Scientist: How does a nanobody grip a site that mixes greasy methionines and a tryptophan with charged and polar side chains, spread over helices and loops? Covering the former pays only if the latter keep water or find partners. Our target is an Activator of Hsp90 ATPase homologue 1/2-like C-terminal domain-containing protein from Hyphomicrobiales.

Target sequence: MDTAAESYARGKTAEPYGTMLAPETVRIERLLPGPIERVWSYLTDSDKRAKWFAGGPMELRQGGAVSLTFRNSDLSDGETHPDSVCSADGVDHVMTGVITKCEPPRLLSFNWSADGTGTDTTFELSQEGPDTRLVVTHRRIPNRMQLVNMSAGWHVHIGILIDLLSETTPRRFWPEQIRLMKVYQARFAE

Starting nanobody: QVQLQESGGGTVQPGGSLKLSCSAAPEFFSSGSVIGWFRQAPGQEREFVAGILWKNGKTYYADSVKGRFTISRDNAMNAVYLQMNSVKAEDTAVYYCAATFLGFLATDPEAYLYWGQGTQVTVSS

Predicted complex (target, then binder):
């Protein structure tokens, strides 16, 4: 047990930091409120997924196309980047990829490029009493700087998912992202 | 641990010019990378000078340096430069190169994860 590993606690739910399984791989684990089928719908339904991560179509089968639209500034009401003077663009960021595994309601995996040569994300769900354990593993991250950014990103996105499933106001994305990138930078410095 | 390295600092007369350089390993210069120059004068907080988004070269400048300083990049050399022209006494400071992976320009030093050691620029007669 390491209470210093908690990055954010909401309603007394523990939010342990992600762990570096290998130089190119991060794993983050969370106990999410509610049954596995509800959590599965927040991974697979575009409108629900847009509230915490990214909307867009998914062809839920091995080899199916994925299109994800990220609007991180829209994940909480009225939020703008603190201290930001300008954005790189005001345009949504769209990622296209491919489903590599889909085993409802327990396993969803996709590659972050349409040709399968990008990084990989795997969501694993298991029922744990009334709640759902989520494991996110992100592999083939090309360097330490990206590992830090993606680890912080998953931490914040899953935190927002917890807020939504707990019916509480979603935490602000960018302040948490900036804070957590510093935390993960320190933790992954060895 | 790979870090950013500044060079090119020194003493310059008012109205003169200096060119600062910032270099680092290639992983600092990915499509989401934002590279900024900050400065800190004695007794003052670190302040934003100029920034560049690596992906498309979009730049932004603090009002105090617009028209006098130019930030630029060299993809082949994995370097970012700050050309300082028409320097003034108030430009005297330690200049820092900094990087983050936000995908947009930010002026708050708290948004930057990686910092160089700094290079002194002194504007004096």
């Amino acid at each position: 047990m390491d209470t210093a590993a908690e990055s954010y606690a909401r309603g007394k739910t523990a939010e342990p930091y992600g762990t570096m399984l290998a130089p190119e791989t991060v794993r983050i684990e969370r106990l999410l409120p509610g049954p596995i089928e509800r959590v599965w719908s927040y991974l697979t339904d575009s409108d629900k997924r847009a509230k915490w991560f990214a909307g867009g179509p998914m062809e839920l089968r091995q080899g199916g196309a994925v299109s994800l639209t990220f609007r991180n500034s829209d994940l909480s009401d009225g939020e703008t980047h603190p201290d930001s003077v300008c954005s790189a663009d005001g345009v949504d960021h769209v990622m296209t990829g491919v489903i590599t595994k889909c085993e409802p309601p327990r396993l969803l995996s996709f590659n972050w490029s349409a040709d399968g040569t990008g990084t990989d994300t795997t969501f694993e769900l298991s029922q744990e009493g009334p709640d759902t354990r989520l494991v996110v593993t992100h592999r083939r991250i090309p360097n330490r700087m990206q590992l830090v950014n993606m680890s912080a990103g998953w931490h914040v996105h899953i935190g927002i998912l917890i807020d939504l499933l707990s019916e509480t106001t979603p935490r602000r994305f960018w302040p948490e992202q900036i804070r957590l990138m510093k935390v993960y930078q320190a933790r992954f410095a060895e | 641990q790979v870090q950013l390295q500044e060079s090119g600092g020194g003493t310059v007369q008012p109205g003169g010019s200096l060119k600062l350089s910032c270099s680092a390993a290639p992983e600092f210069f990915s499509s989401g990378s934002v590279i900024g120059w900050f400065r800190q004068a004695p007794g003052q907080e670190r302040e934003f000078v100029a920034g560049i988004l690596w992906k498309n070269g979009k730049t932004y400048y603090a009002d105090s340096v617009k028209g006098r300083f130019t930030i630029s990049r060299d993809n082949a050399m994995n370097a970012v430069y700050l050309q300082m022209n028409s320097v003034k006494a108030e430009d005297t400071a330690v200049y820092y190169c900094a990087a983050t992976f936000l995908g947009f320009l930010a002026t708050d030093p708290e948004a930057y994860l990686y910092w160089g050691q700094g290079t002194q620029v002194t504007v004096s007669s």

Colleague: Every structure and binding effect here is computed, not measured. Numbering runs sequentially along each chain, without an antibody scheme. The nanobody makes most of its contacts through its CDR3 loop.

Scientist: Imagine a mutant with glutamine in place of Leu102 and aspartate in place of Tyr114, both in CDR3. The leucine rests on the target's Met181, the tyrosine on Met145 and Gln185. How would affinity compare?

Colleague: Predicted affinity is comparable, so the starting design remains our reference. Gln102 still lies against Met181, while Asp114 only grazes Arg144, Met145 and Gln185. The binder's Phe104 gains contact with Cys86, and its Glu110 loses a backbone hydrogen bond to Lys182. Gains and losses may cancel.

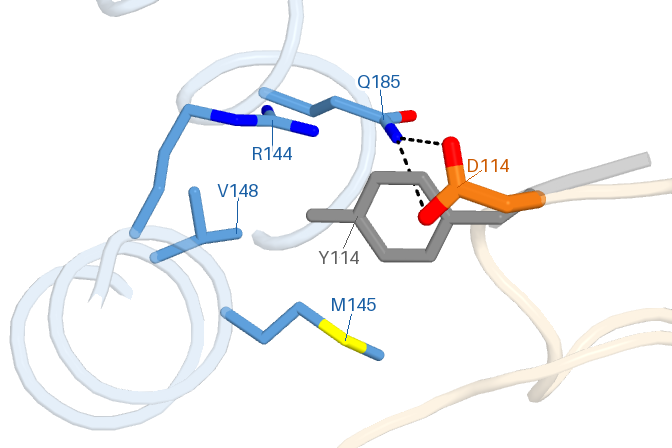
Aspartate in place of Tyr114 near Arg144, Met145 and Gln185, with the old side chain gray, the new one orange and target residues blue. Dashes in these pictures mark polar contacts in a single prediction; the text goes by what most predictions agree on, which may be fewer bonds.

Scientist: Do leucine in place of Phe104 and phenylalanine in place of Thr107 improve binding? In CDR3, Phe104 meets the target's His81, Ser87 and Trp174, while Thr107 brushes Val85.

Colleague: No, predicted binding is neither better nor worse. Leu104 keeps only Trp174, and Phe107 finds no lasting partner. A smaller hydrophobe at 104 seems tolerable, at least in this pairing.

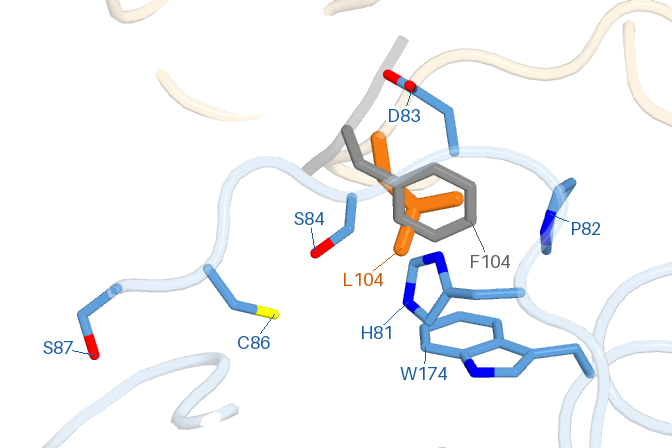
Leucine in place of Phe104, with the target's His81, Ser87 and Trp174.

Scientist: Good or bad for binding: valine in place of Tyr60, the CDR2 residue lying against the target's Cys86?

Colleague: Neither, by prediction. Val60 loses steady contact and the nanobody shifts. Its Leu105 now reaches Val85, and Ala106 makes a backbone hydrogen bond to Asp83, which may compensate.

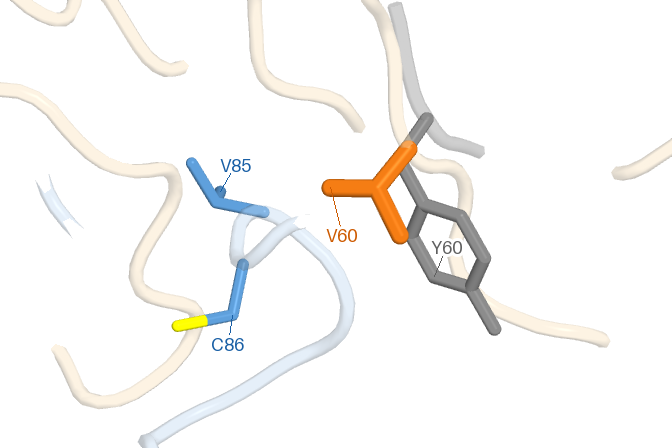
Valine in place of Tyr60, near the target's Val85 and Cys86.

Scientist: Suppose we put phenylalanine in place of Tyr60, keeping the ring that meets Cys86. How would affinity compare?

Colleague: It is expected to be roughly unchanged. Phe60 settles against the neighboring Val85, and the tyrosine hydroxyl appears dispensable.

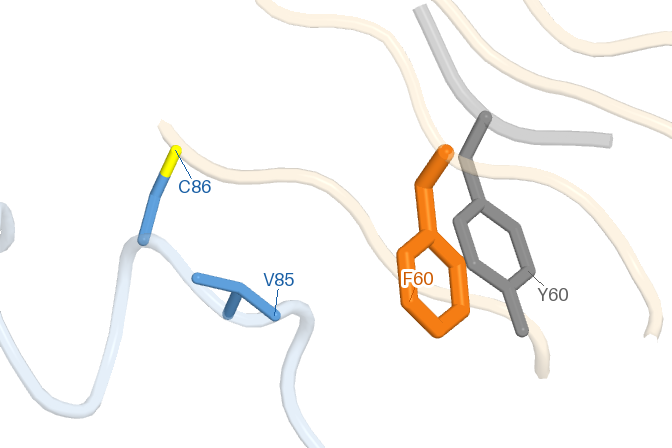
Phenylalanine in place of Tyr60, beside the target's Val85 and Cys86.

Scientist: CDR3's Leu105 also leans on Cys86. Is glycine in place of Leu105 an improvement?

Colleague: No, modelled binding stays level. Gly105 only skims the target's Ser84, Val85 and Cys86. Since a whole side chain goes without penalty, leucine probably contributes little there.

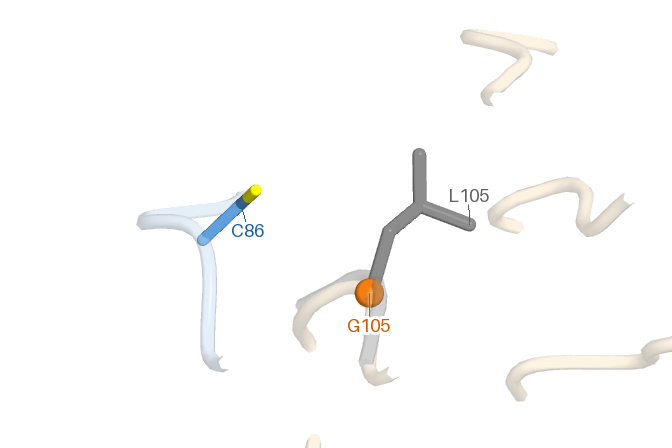
Glycine in place of Leu105, near the target's Cys86.

Scientist: Good or bad: leucine in place of Tyr114, whose ring spans the target's Met145 and Gln185?

Colleague: Neither, computationally. Leu114 keeps Met145 and lets go of Gln185, suggesting that the position doesn't need an aromatic ring.

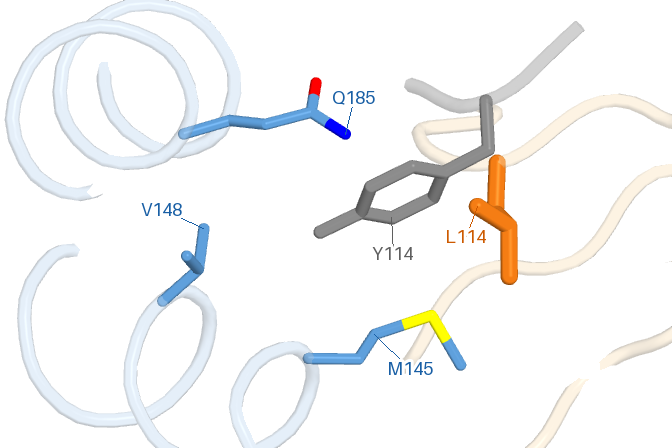
Leucine in place of Tyr114, with the target's Met145, Val148 and Gln185.

Scientist: Imagine phenylalanine in place of Leu102 and tryptophan in place of Glu110. Leu102 touches the target's Met181, and CDR3's Glu110 has a salt bridge and a backbone hydrogen bond to Lys182. What happens to affinity?

Colleague: Predicted affinity is far lower, and we keep the reference. No reliable bound arrangement emerges, so new contacts can't be read. Tryptophan cannot form that salt bridge, and either larger side chain could crowd the helix, but the blame can't be divided.

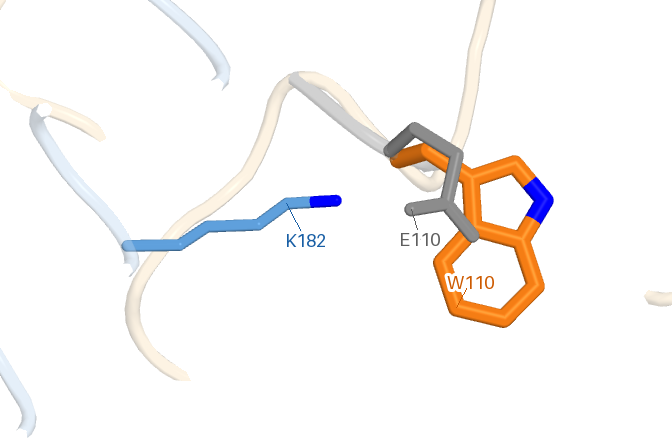
Tryptophan in place of Glu110 near the target's Lys182, with the mutant laid onto the earlier design's pose.

Scientist: Does isoleucine in place of Leu105, against the target's Cys86, improve binding?

Colleague: Yes, it is a predicted improvement and becomes the reference. Ile105 still contacts Cys86, and the binder's Leu102 gains Ile178. Since glycine matched leucine, simple bulk is an unlikely explanation. Isoleucine branches next to the backbone and may steady the loop in a useful shape.

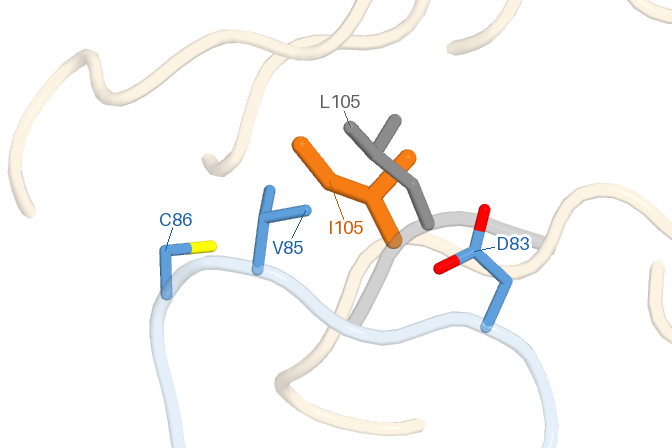
Isoleucine in place of Leu105, beside the target's Asp83, Val85 and Cys86.

Scientist: Good or bad: leucine in place of Ser30 with tryptophan in place of Leu113? Ser30, in CDR1, just reaches the target's Gln146. Leu113, in CDR3, sits against Met181 and Gln185, with a backbone hydrogen bond to the latter.

Colleague: Very bad for predicted binding, so neither is kept. The complex has no trustworthy geometry. Tryptophan may be too large beside that helix, or leucine may suit polar Gln146 poorly; this pair can't tell us which.

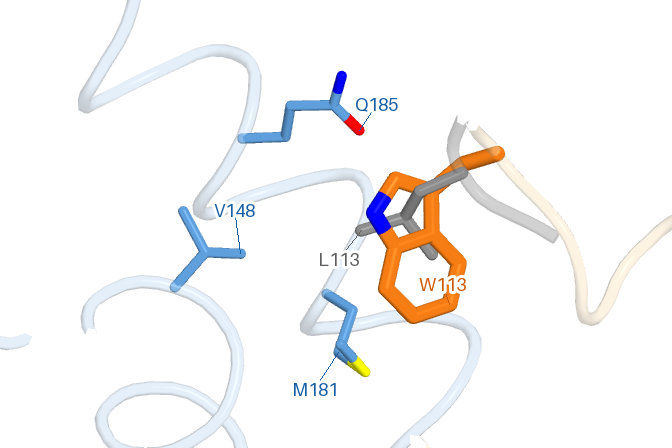
Tryptophan in place of Leu113, near the target's Val148, Met181 and Gln185.

Scientist: Take valine in place of Thr100, a CDR3 residue that hardly meets the target's Met181. How would affinity compare?

Colleague: Computed affinity is higher, and Val100 joins Ile105 in the reference. It now packs against Met181. The binder's Phe101 gains a backbone hydrogen bond to Asn149, Phe104 reaches Asp83 and Leu113 reaches Lys182, although Glu27 loses Met145 and Leu102 loses Ile178. Exchanging a hydroxyl for a methyl preserves the shape while probably suiting the nonpolar methionine better.

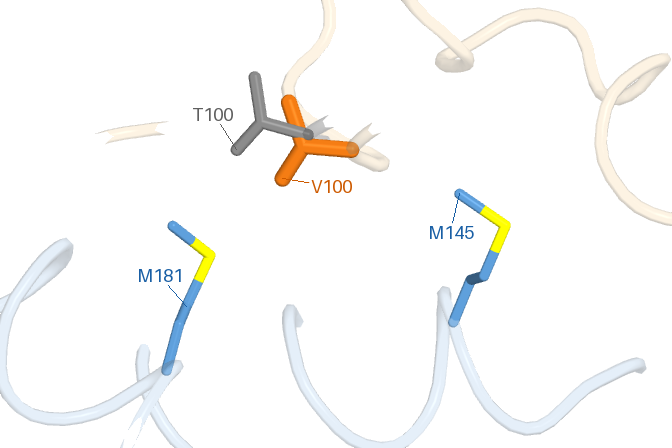
Valine in place of Thr100, with the target's Met145 and Met181.

Scientist: Are histidine in place of Phe28 and aspartate in place of Tyr60 an improvement? CDR1's Phe28 covers the target's Met145, and Tyr60 now rests on Val85.

Colleague: No, predicted binding holds even. His28 has no persistent contact, and Asp60 hydrogen-bonds to Ser84. The binder's Val2 and Glu27 move onto Met145, perhaps standing in for the ring, and Glu27 also hydrogen-bonds to the Arg144 backbone.

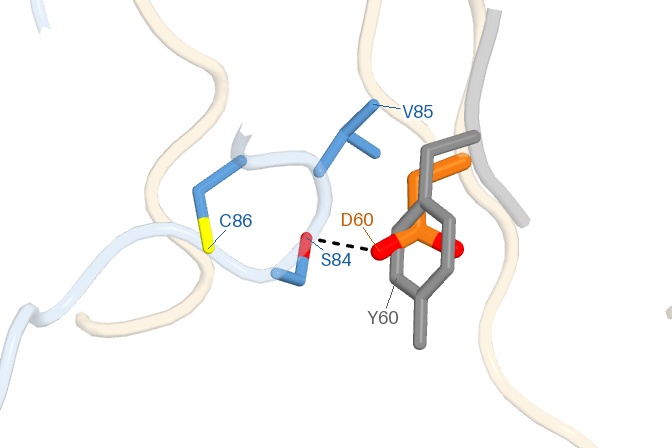
Aspartate in place of Tyr60, near the target's Ser84, Val85 and Cys86.

Scientist: Good or bad: arginine in place of Thr107, which now grazes the target's Asp83?

Colleague: Neither, in the prediction. Arg107 also only grazes Asp83, and the binder's Phe104 loses its contact with that residue. No salt bridge appears, perhaps because both charges are well served by water.

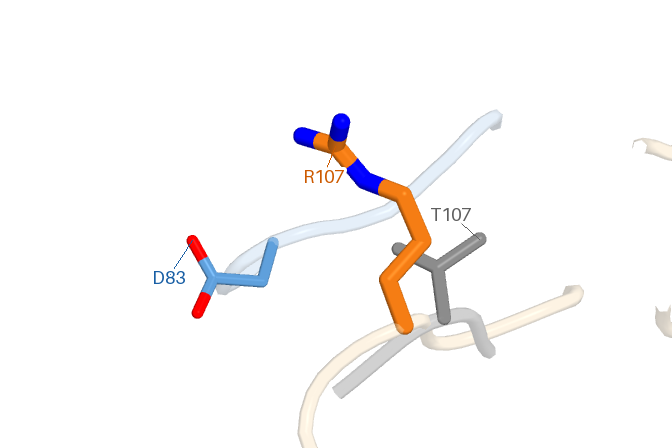
Arginine in place of Thr107, near the target's Asp83.

Scientist: Picture tryptophan in place of Phe104 and aspartate in place of Ala111. Phe104 touches the target's Asp83 and Trp174, and CDR3's Ala111 touches Ile178. Where does affinity go?

Colleague: It is predicted to fall far below the reference, which stays. Trp104 spreads over His81, Pro82, Trp174 and Ile178, and both Asp111 and Leu102 contact Ile178. But Val100 loses Met181, and Phe101 loses its hydrogen bond to Asn149. Pressing a carboxylate against isoleucine is probably costly, and the larger ring may displace the loop. Neither substitution is tested alone.

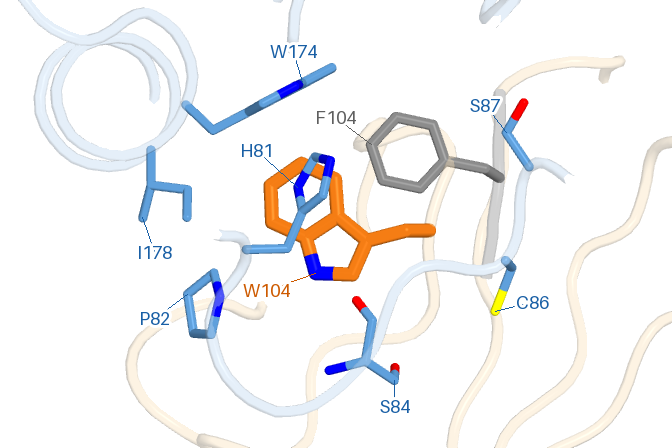
Tryptophan in place of Phe104, among the target's His81, Pro82, Trp174 and Ile178.

Scientist: Does asparagine in place of Asp108, a CDR3 residue only brushing the target's Pro82, improve binding?

Colleague: No, expected binding is about the same. Asn108 makes no steady contact, so the charge at this fringe position seems unimportant.

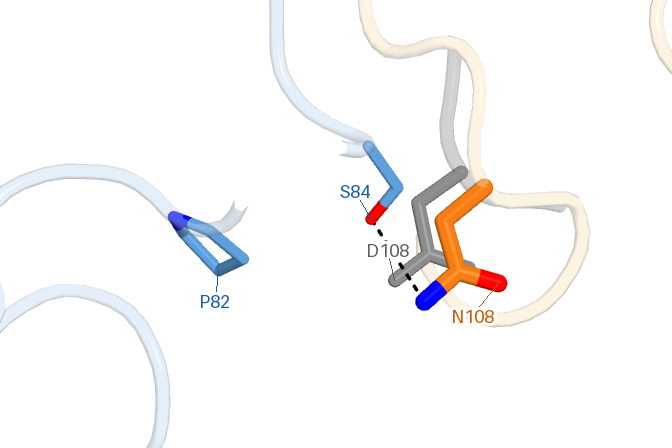
Asparagine in place of Asp108, near the target's Pro82 and Ser84.

Scientist: Good or bad: valine in place of Ala111 with aspartate in place of Tyr114? The alanine meets the target's Ile178, the tyrosine Met145 and Gln185.

Colleague: Good, by prediction, and both enter the reference. Val111 stays against Ile178, while Asp114 forms a salt bridge with Arg144 and a hydrogen bond to Gln185. Val100 loses Met181, and Phe104 loses Asp83. Valine plausibly offers the isoleucine more nonpolar surface, and aspartate has complementary partners. Still, Asp114 made neither bond in the earlier mutant with Gln102, so its value may depend on context, and neither substitution gets sole credit.

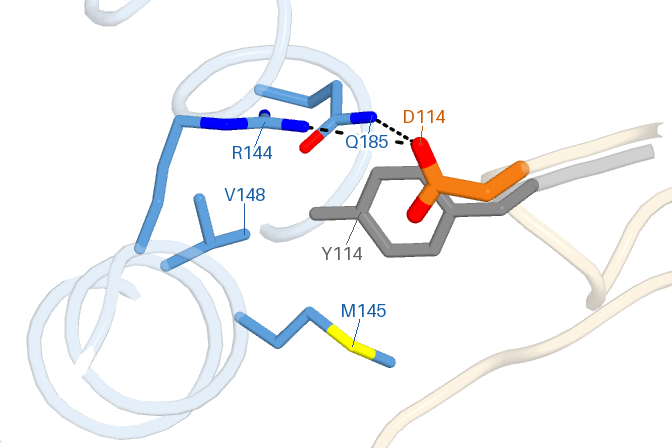
Aspartate in place of Tyr114, with the target's Arg144, Met145 and Gln185.

Scientist: Imagine lysine in place of Phe104, which now lies against the target's His81, Pro82 and Trp174. How would affinity compare?

Colleague: Modelled affinity is comparable, so phenylalanine stays. Lys104 keeps His81 and reaches Asp92, making a salt bridge that may offset the lost contacts with Pro82 and Trp174.

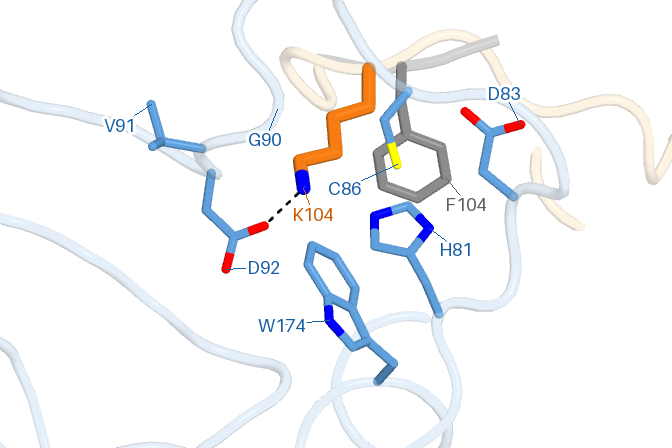
Lysine in place of Phe104, with the target's His81, Asp92 and Trp174.

Scientist: Ser30 now hydrogen-bonds to the target's Asn143 and Gln146. Is isoleucine in place of Ser30 an improvement?

Colleague: No, it is a predicted regression, and serine stays. Ile30 lies against Gln146 without either hydrogen bond, and the binder's Glu27 loses Asn143. These amides seem to prefer a small polar partner, which would also fit the earlier mutant carrying Leu30.

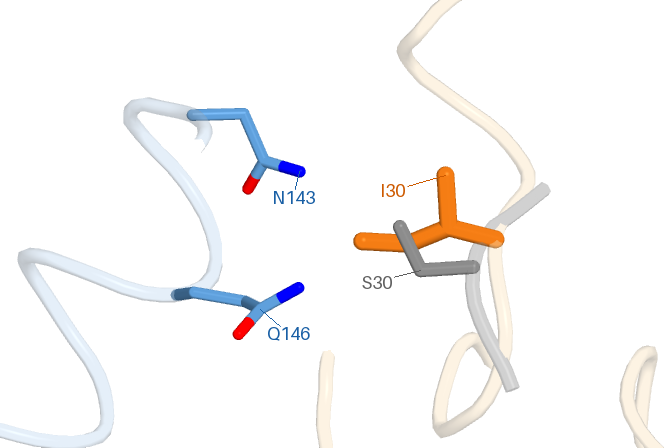
Isoleucine in place of Ser30, beside the target's Asn143 and Gln146.

Scientist: Which design comes out best overall?

Colleague: The one carrying Val100, Ile105, Val111 and Asp114, all in CDR3. Its predicted binding is far better than the start's, and its interface is modelled with confidence.

Final nanobody: QVQLQESGGGTVQPGGSLKLSCSAAPEFFSSGSVIGWFRQAPGQEREFVAGILWKNGKTYYADSVKGRFTISRDNAMNAVYLQMNSVKAEDTAVYYCAAVFLGFIATDPEVYLDWGQGTQVTVSS

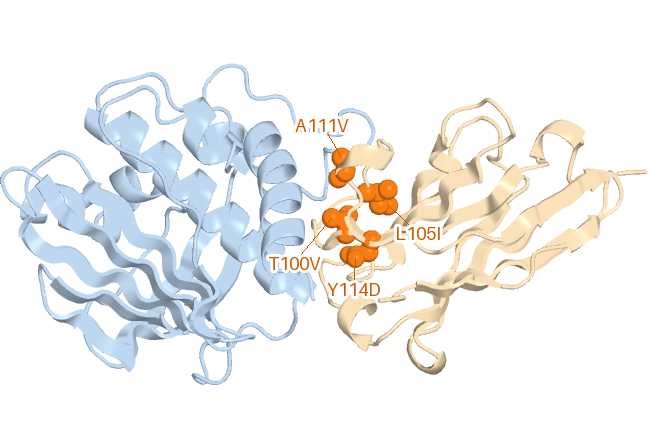
The whole final complex, with the target pale blue, the binder pale orange and side chains that differ from the start as orange spheres.

Scientist: So what does this target want from a binder?

Colleague: The predictions favor modest, branched hydrophobes in CDR3: isoleucine at 105 against the target's Cys86, valine at 111 against Ile178, and valine at 100, though its Met181 contact doesn't persist. The binder's Phe101 lies over Met145, Gln146 and Asn149, and Leu113 over Met181, Lys182 and Gln185, each adding a backbone hydrogen bond. Both contribute contacts throughout, but neither is varied alone.

Around them, the favored design matches polar groups: Glu110 with the target's Lys182, Asp114 with Arg144 and Gln185, and Ser30 with Asn143 and Gln146. Binder positions 60, 107 and 108 look permissive, and 104 accepts either a phenyl ring by Trp174 or a lysine reaching Asp92.

The predictions argue against a bulky hydrophobe at 30. More tentatively, since these come only in pairs, they disfavor a carboxylate at 111, phenylalanine at 102, and tryptophan at 104, 110 or 113.